Mutating a nanobody against a bacterial cupin type-2 domain-containing protein

Target, a bacterial cupin type-2 domain-containing protein: MRKRGQNVMTEPHRTDGEWQSISPDIRRKVLSPGERMMSMLIDFKKGGYGAEHAHPHEQLGFVLSGKIRMKLGGEEKVVHAGEQIYVPGDVPHDVLALEDSLVLETFTPLRHDLLEAAGIIIHKETGNQP

Starting nanobody, numbered sequentially along the chain: EVQLVESGGGLVQPGGSLRLSCAASGFTISKYNMYWVRQAPGKGLEWVSEINRVEDTTKYADSVEGRFTISRDNAKNTLYLQMNSLRPEDTAVYYCAKQDFTLPLDQLDDESRGQGTLVTVSS

Co-folded model of the target and the binder:
């Protein structure tokens, strides 16, 4: 049996977050935050808009149902149910729900800002071990 | 620097009207979905109305539909809320908000909303 002085989460998955309303047209739930990656569900009402932003994290957006339009690096793309879009790090992107849509987004590395907003605490490892 | 400044609040009798204004600077309001939210004494933030950047379509909370009208003047970069047939339940601090994709509605901070304007509906 071995114990280590780690500040890193010791379970494979943390508890999923609760649904949170981001806007009247958008709610979001953190899924399965791990050591290096996490997902979330985003539930859009038609016309829901995620304003253009960028982050260093790579992002996958898989459309579970509905249809979205993403402006990615100045290029507009329509993503249908069953399709996925890749967002490279630091590329500006927005999203518009063209109909009621459910999207699974996955990020690496962890979006600590989103975890904090969901009330999920991830303890960081503070040292190296040989 | 993004700033939102609400005005037009005050004391009004039930059945009365007020028009709220929100002057925006540091961004162009026509490029965003814009919201009015409110906070009644001792309660959390409640969404009131939205104007969508796509074709300026509007939506309202059930409690205000038919009584409140959201609009914007893009030349003045200003958002409005016309409030008619006011009820005591409408008493709250009213904030305009720019959409924040990171923060939930009940955690909006001063960078996503203004300082608010108080509306008191009382006999």

All structures and outcomes here come from computed predictions of the interface, not from measurements.

1. T102S changed a CDR3 threonine that lay against target Asp113 and Leu114 and hydrogen-bonded through its backbone to target Arg28. The mutation was predicted to impair binding, so the starting design remained the current lead. The variant could not be placed reliably on the target, leaving no contacts to explain the result.

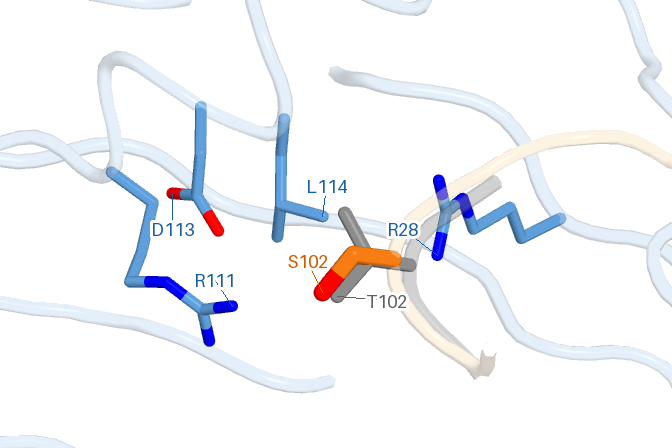
T102S is shown with the old side chain gray, the new one orange, and target Arg28, Arg111, Asp113 and Leu114 blue. Each close-up shows one of several predicted models, with close polar atoms joined by dashes; the discussion ignores those that don't recur across predictions.

2. R53P replaced a CDR2 arginine that rested on target Tyr49. The modelled interface improved, and this became the current lead. Pro53 kept that contact, while binder Asn33 and Gln99 gained hydrogen bonds to the target backbone at Tyr49 and Ala51, respectively. Binder Lys59 also settled against target Asp25. Proline restricts the backbone and may have held the loop in a better-fitting shape.

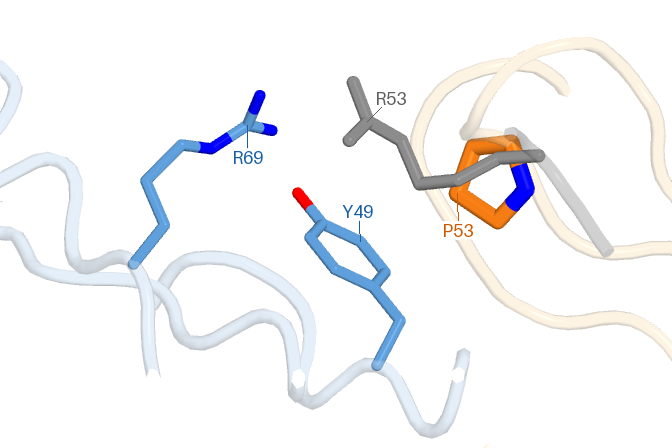
R53P is shown with target Tyr49 and Arg69.

3. N33P and T102L came together. In CDR1, Asn33 had hydrogen-bonded to the backbone of target Tyr49, while binder Thr102 had bonded to target Arg28 and Asp113 and touched Leu114. Computed binding went up, and both mutations were kept. Pro33 lay against Tyr49, and Leu102 retained the threonine's contacts except the Asp113 hydrogen bond. Proline rings often sit well on aromatic rings, but this trial could not divide the credit.

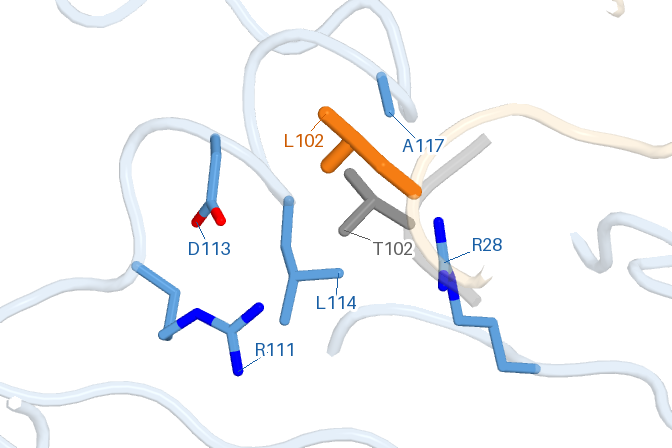
T102L is shown among target Arg28, Asp113, Leu114 and Ala117.

4. P33N removed the binder proline from target Tyr49, and E111G changed a CDR3 residue with no lasting hold on the target. The pair was predicted to be harmful and was dropped. Asn33 touched Tyr49 and regained the bond to its backbone, while Gly111 stayed unengaged. Either losing proline or adding glycine could have loosened a loop.

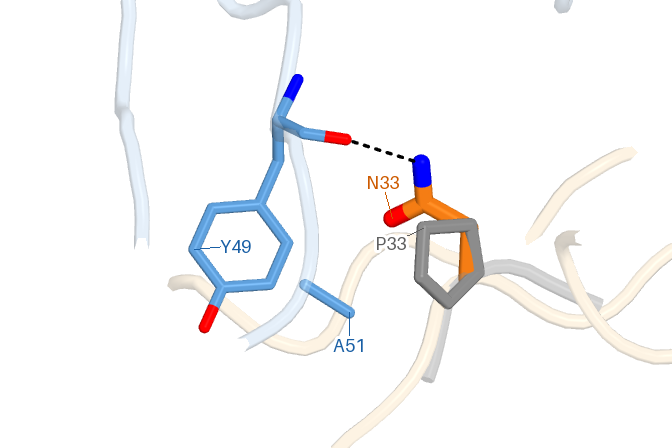
P33N is shown beside target Tyr49 and Ala51.

5. F101P replaced a CDR3 phenylalanine whose ring met target Gly50 and His53 and whose backbone bonded to target Arg28. The mutation was predicted to be harmless, though it was not adopted. Pro101 kept the hydrogen bond and lost the packing, which suggests that the aromatic ring was dispensable in this design.

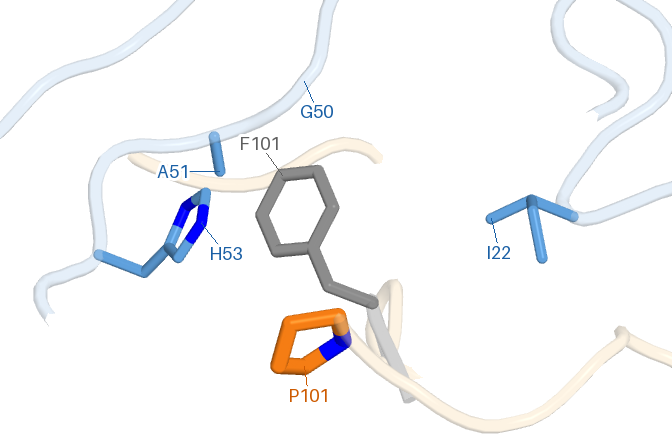
F101P is shown with target Ile22, Gly50, Ala51 and His53.

6. P33I exchanged the binder proline on target Tyr49 for a branched hydrophobic residue. The modelled interface deteriorated, so proline stayed. Ile33 still touched Tyr49, but the backbone pairing of binder Leu105 moved from target Ser21 to Ile22. Hydrophobic contact alone was apparently insufficient, and proline's shape may have helped seat the whole binder.

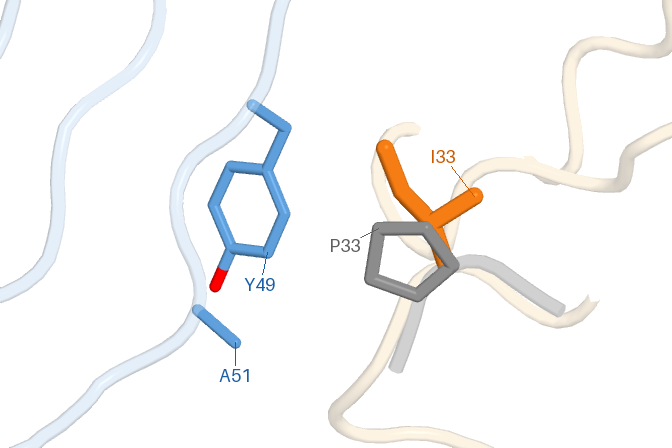
P33I is shown next to target Tyr49 and Ala51.

7. P33S put a small polar residue in place of the same proline on target Tyr49. Computed binding went down, and the current lead stood. Ser33 only grazed Tyr49. Binder Asn52 gained contact with that tyrosine but lost its bond to the backbone of target Gly47, and binder Tyr32 left target Ala51. This again suggested that Pro33 helped position its neighbours.

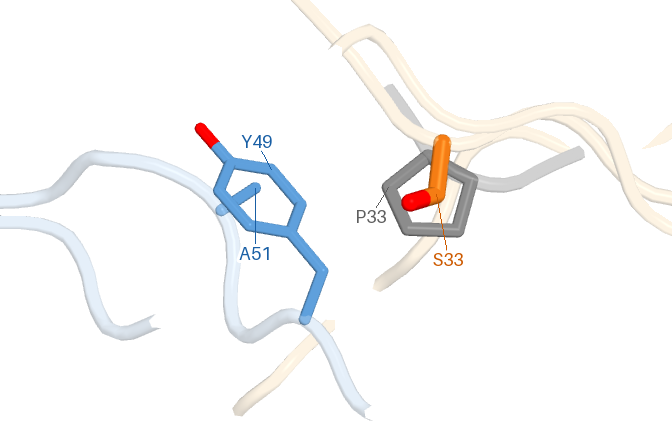
P33S is shown with target Tyr49 and Ala51.

8. E50Y and P104Y replaced a CDR2 glutamate near the similarly charged target Asp25 and a CDR3 proline touching target Gln20. Computed binding was essentially unchanged, and neither was kept. Tyr50 met target Ser23 and Pro24 and hydrogen-bonded to Asp25. Tyr104 spread across target Gln20, Ser21, Ile22, Ala117 and Ala118 and bonded to Arg28. The contacts do not explain why this broader interface brought no gain.

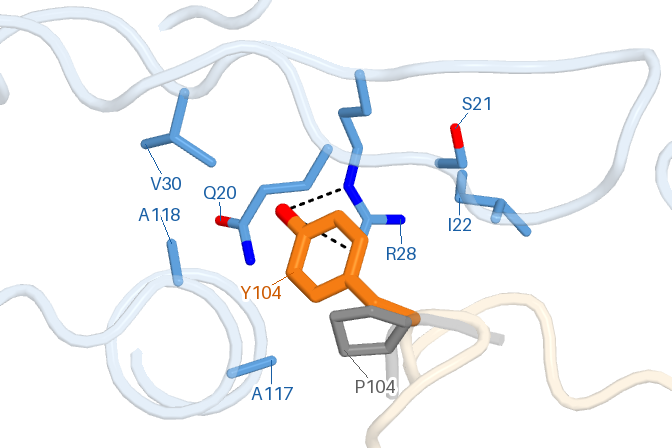
P104Y is shown with target Gln20, Ser21, Ile22, Arg28, Ala117 and Ala118.

9. L102S shortened the binder leucine that leaned on target Asp113 and Leu114 and bonded through its backbone to Arg28. It was predicted to improve binding and joined the current lead. Ser102 kept only the backbone bond. Elsewhere, binder Glu50 reached target Pro24, and binder Tyr35 eased away from target Ser23. Packing against the target helix from position 102 thus seemed unnecessary. Serine had fared differently in trial 1, so its effect probably depended on the prolines since added at 33 and 53.

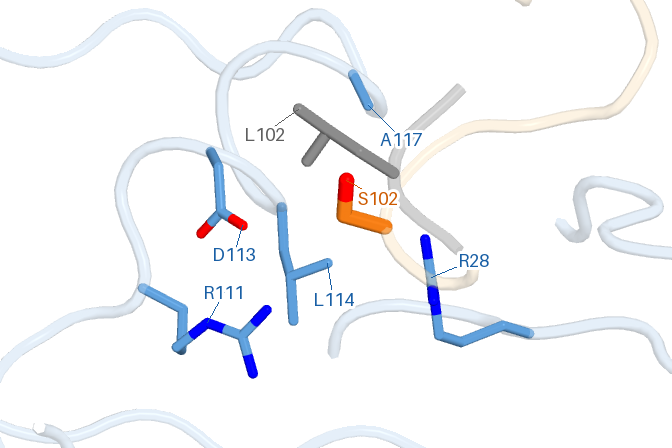
L102S is shown near target Arg28, Asp113, Leu114 and Ala117.

10. F101L and L105I both altered CDR3. Phe101 had touched target Ile22, Ile26, Gly50, His53 and Val95, and Leu105 had lain against target Ile22 and Ser23. The modelled interface was about as good as before, and the current lead was retained. Leu101 packed only against Gly50 and His53, and Ile105 against target Ser21. Their respective backbone bonds to target Arg28 and Ser21 survived, which may explain the tolerance.

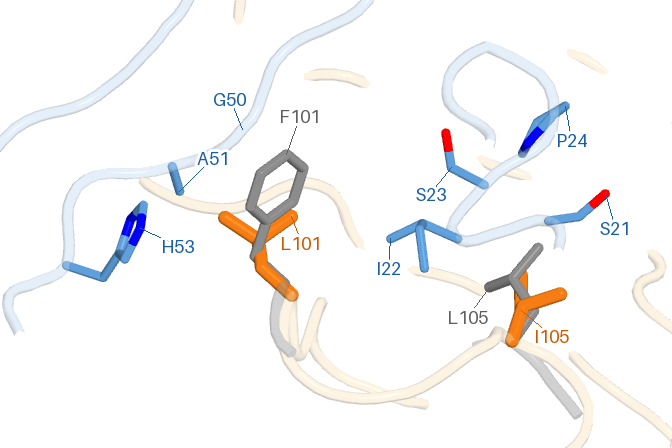
F101L and L105I are shown with target Ser21, Ile22, Ser23, Gly50 and His53.

11. K31R and Y35F changed CDR1, where Lys31 had brushed target Tyr49 and Ala51, and Tyr35 had skimmed target Ile22, Ser23 and Pro24. Together they were predicted to impair binding and were discarded. Arg31 remained peripheral, while Phe35 settled on Ser23. Binder Phe101 gained contact with target Ile42 and Phe44, but binder Leu105 lost Ile22 and Ser23, and binder Glu50 lost Pro24. That rearrangement may have been costly, though neither mutation was tested alone.

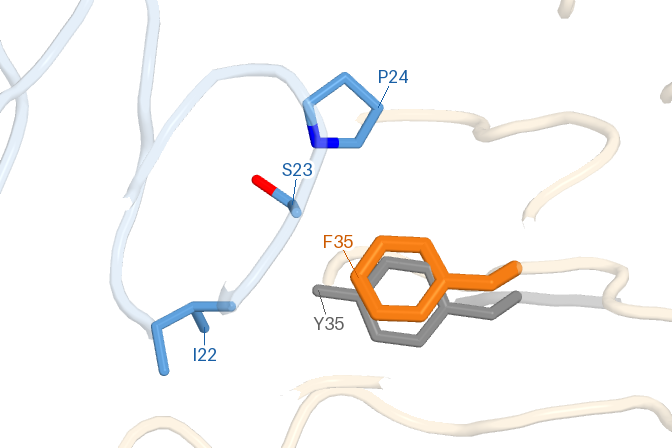
Y35F is shown beside target Ile22, Ser23 and Pro24.

12. P33W and Q99Y replaced the binder proline on target Tyr49 and the CDR3 glutamine that hydrogen-bonded to the backbone of target Tyr49 and Ala51. Computed binding went down sharply, and the pair was rejected. No trustworthy bound arrangement emerged, so crowding by two large aromatic residues is only a plausible guess.

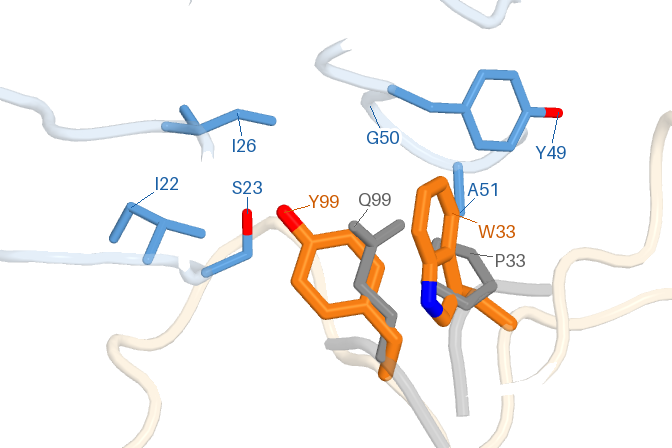
Q99Y and P33W are shown with target Ile22, Ile26, Tyr49, Gly50 and Ala51.

13. N52F changed the CDR2 asparagine that bonded to the backbone of target Gly47. It was predicted to be very harmful, and asparagine stayed. Phe52 lay against target Tyr49 instead, while binder Tyr32, Glu50 and Val54 lost their contacts with target Ala51, Pro24 and Tyr49, respectively. The ring could not replace the amide's hydrogen bond and probably displaced its neighbours.

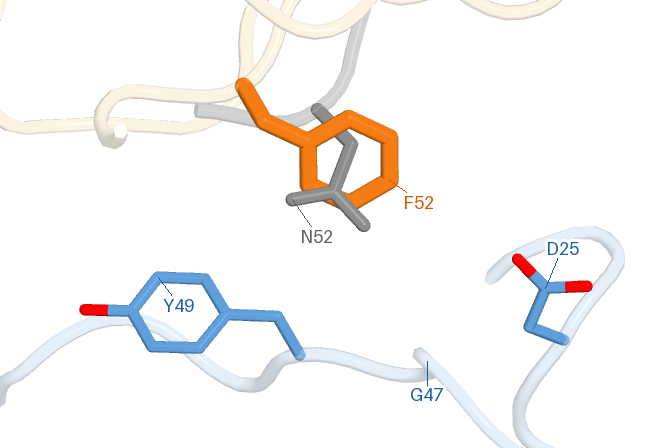
N52F is shown with target Asp25, Gly47 and Tyr49.

14. P33N and V54I changed binder residues that both touched target Tyr49, with Val54 also reaching target Leu96. The modelled interface deteriorated greatly, so neither was carried forward. Asn33 traded packing for a bond to the Tyr49 backbone, Ile54 kept the valine's partners, and binder Glu50 left target Pro24. The outcome matched the other losses of Pro33, although extra bulk at 54 may have contributed.

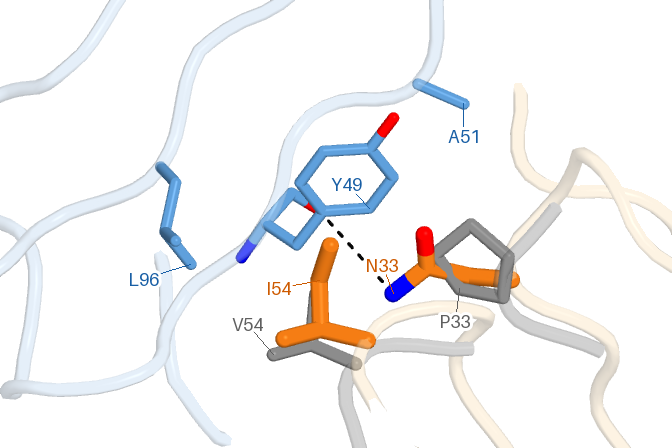
V54I and P33N are shown around target Tyr49, Ala51 and Leu96.

15. P104D put a charge where the CDR3 proline had contacted target Gln20 and Ala117. This was predicted to impair binding severely and was not kept. Asp104 hydrogen-bonded to Gln20, but binder Ser102 lost its backbone bond to target Arg28. Binder Phe101 also parted from target Ile22, and binder Glu50 from target Pro24. Since tyrosine had been tolerated alongside E50Y, the cost of burying a carboxylate seems a likelier cause than the loss of proline itself.

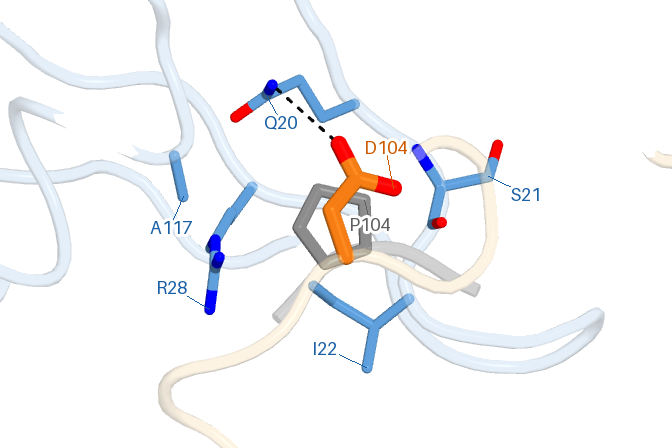
P104D is shown near target Gln20, Ser21, Ile22, Arg28 and Ala117.

16. Q99L removed the binder amide that bonded to the backbone of target Tyr49 and Ala51. Computed binding went down steeply, leaving the current lead in place. Leu99 touched target Ile22, and binder Tyr35 met target Ser23. Leucine is close to glutamine in size, so the likely problem was leaving target backbone groups without their polar partner.

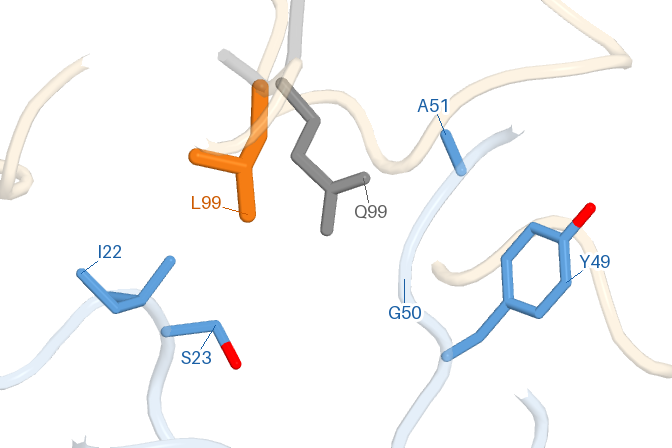
Q99L is shown with target Ile22, Ser23, Tyr49, Gly50 and Ala51.

17. D110E lengthened an acidic CDR3 residue that made no persistent contact with the target. The mutation was predicted to be harmless, with no gain, and was left out. Glu110 did not engage the target either, as might be expected of a conservative change outside the interface.

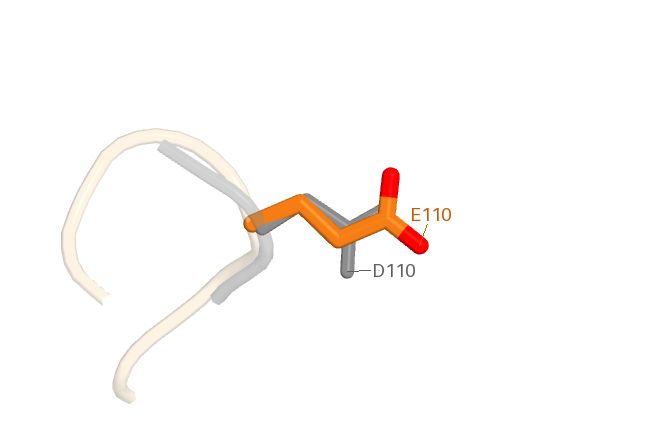
D110E is shown with no target residue near enough to draw.

The best design came from trial 9 and carried N33P, R53P and T102S. Its interface was confidently modelled, and its predicted binding was far better than that of the start.

Final nanobody: EVQLVESGGGLVQPGGSLRLSCAASGFTISKYPMYWVRQAPGKGLEWVSEINPVEDTTKYADSVEGRFTISRDNAKNTLYLQMNSLRPEDTAVYYCAKQDFSLPLDQLDDESRGQGTLVTVSS

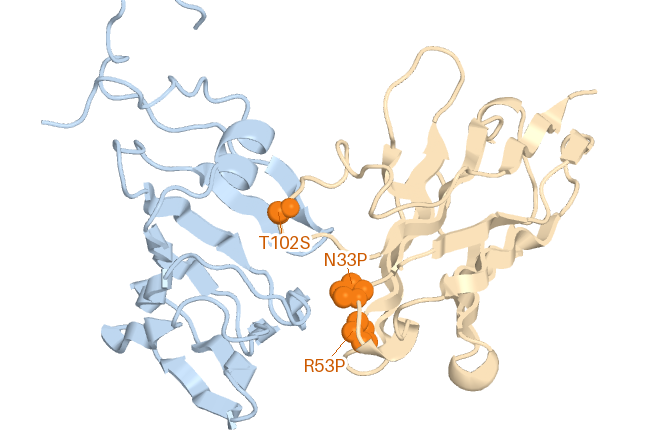
The final complex is shown with the target pale blue, the binder pale orange, and the side chains changed by N33P, R53P and T102S as orange spheres.

The predictions favor compact, rigid residues around target Tyr49, with prolines at binder positions 33 and 53 and Val54 alongside. They also favor amides at binder positions 52 and 99, which bond to the target backbone at Gly47 and at Tyr49 and Ala51, respectively. In CDR3, the backbone bonds from positions 101 and 102 to target Arg28, and from 105 to target Ser21, appear more important than side-chain bulk. Smaller nonpolar residues were tolerated at 101, and serine was preferred to leucine at 102 once both prolines were present. Binder Trp47 on target Pro24, Lys59 in a salt bridge with target Asp25, and Gln107 bonded to target Ala117 also contribute contacts, but were never varied.

The predictions argue against replacing binder Pro33, exchanging the amides at 52 or 99 for hydrophobic groups, or putting aspartate at 104. Overall, they favor preserving loop shape and hydrogen bonds involving the backbone over simply adding contacts.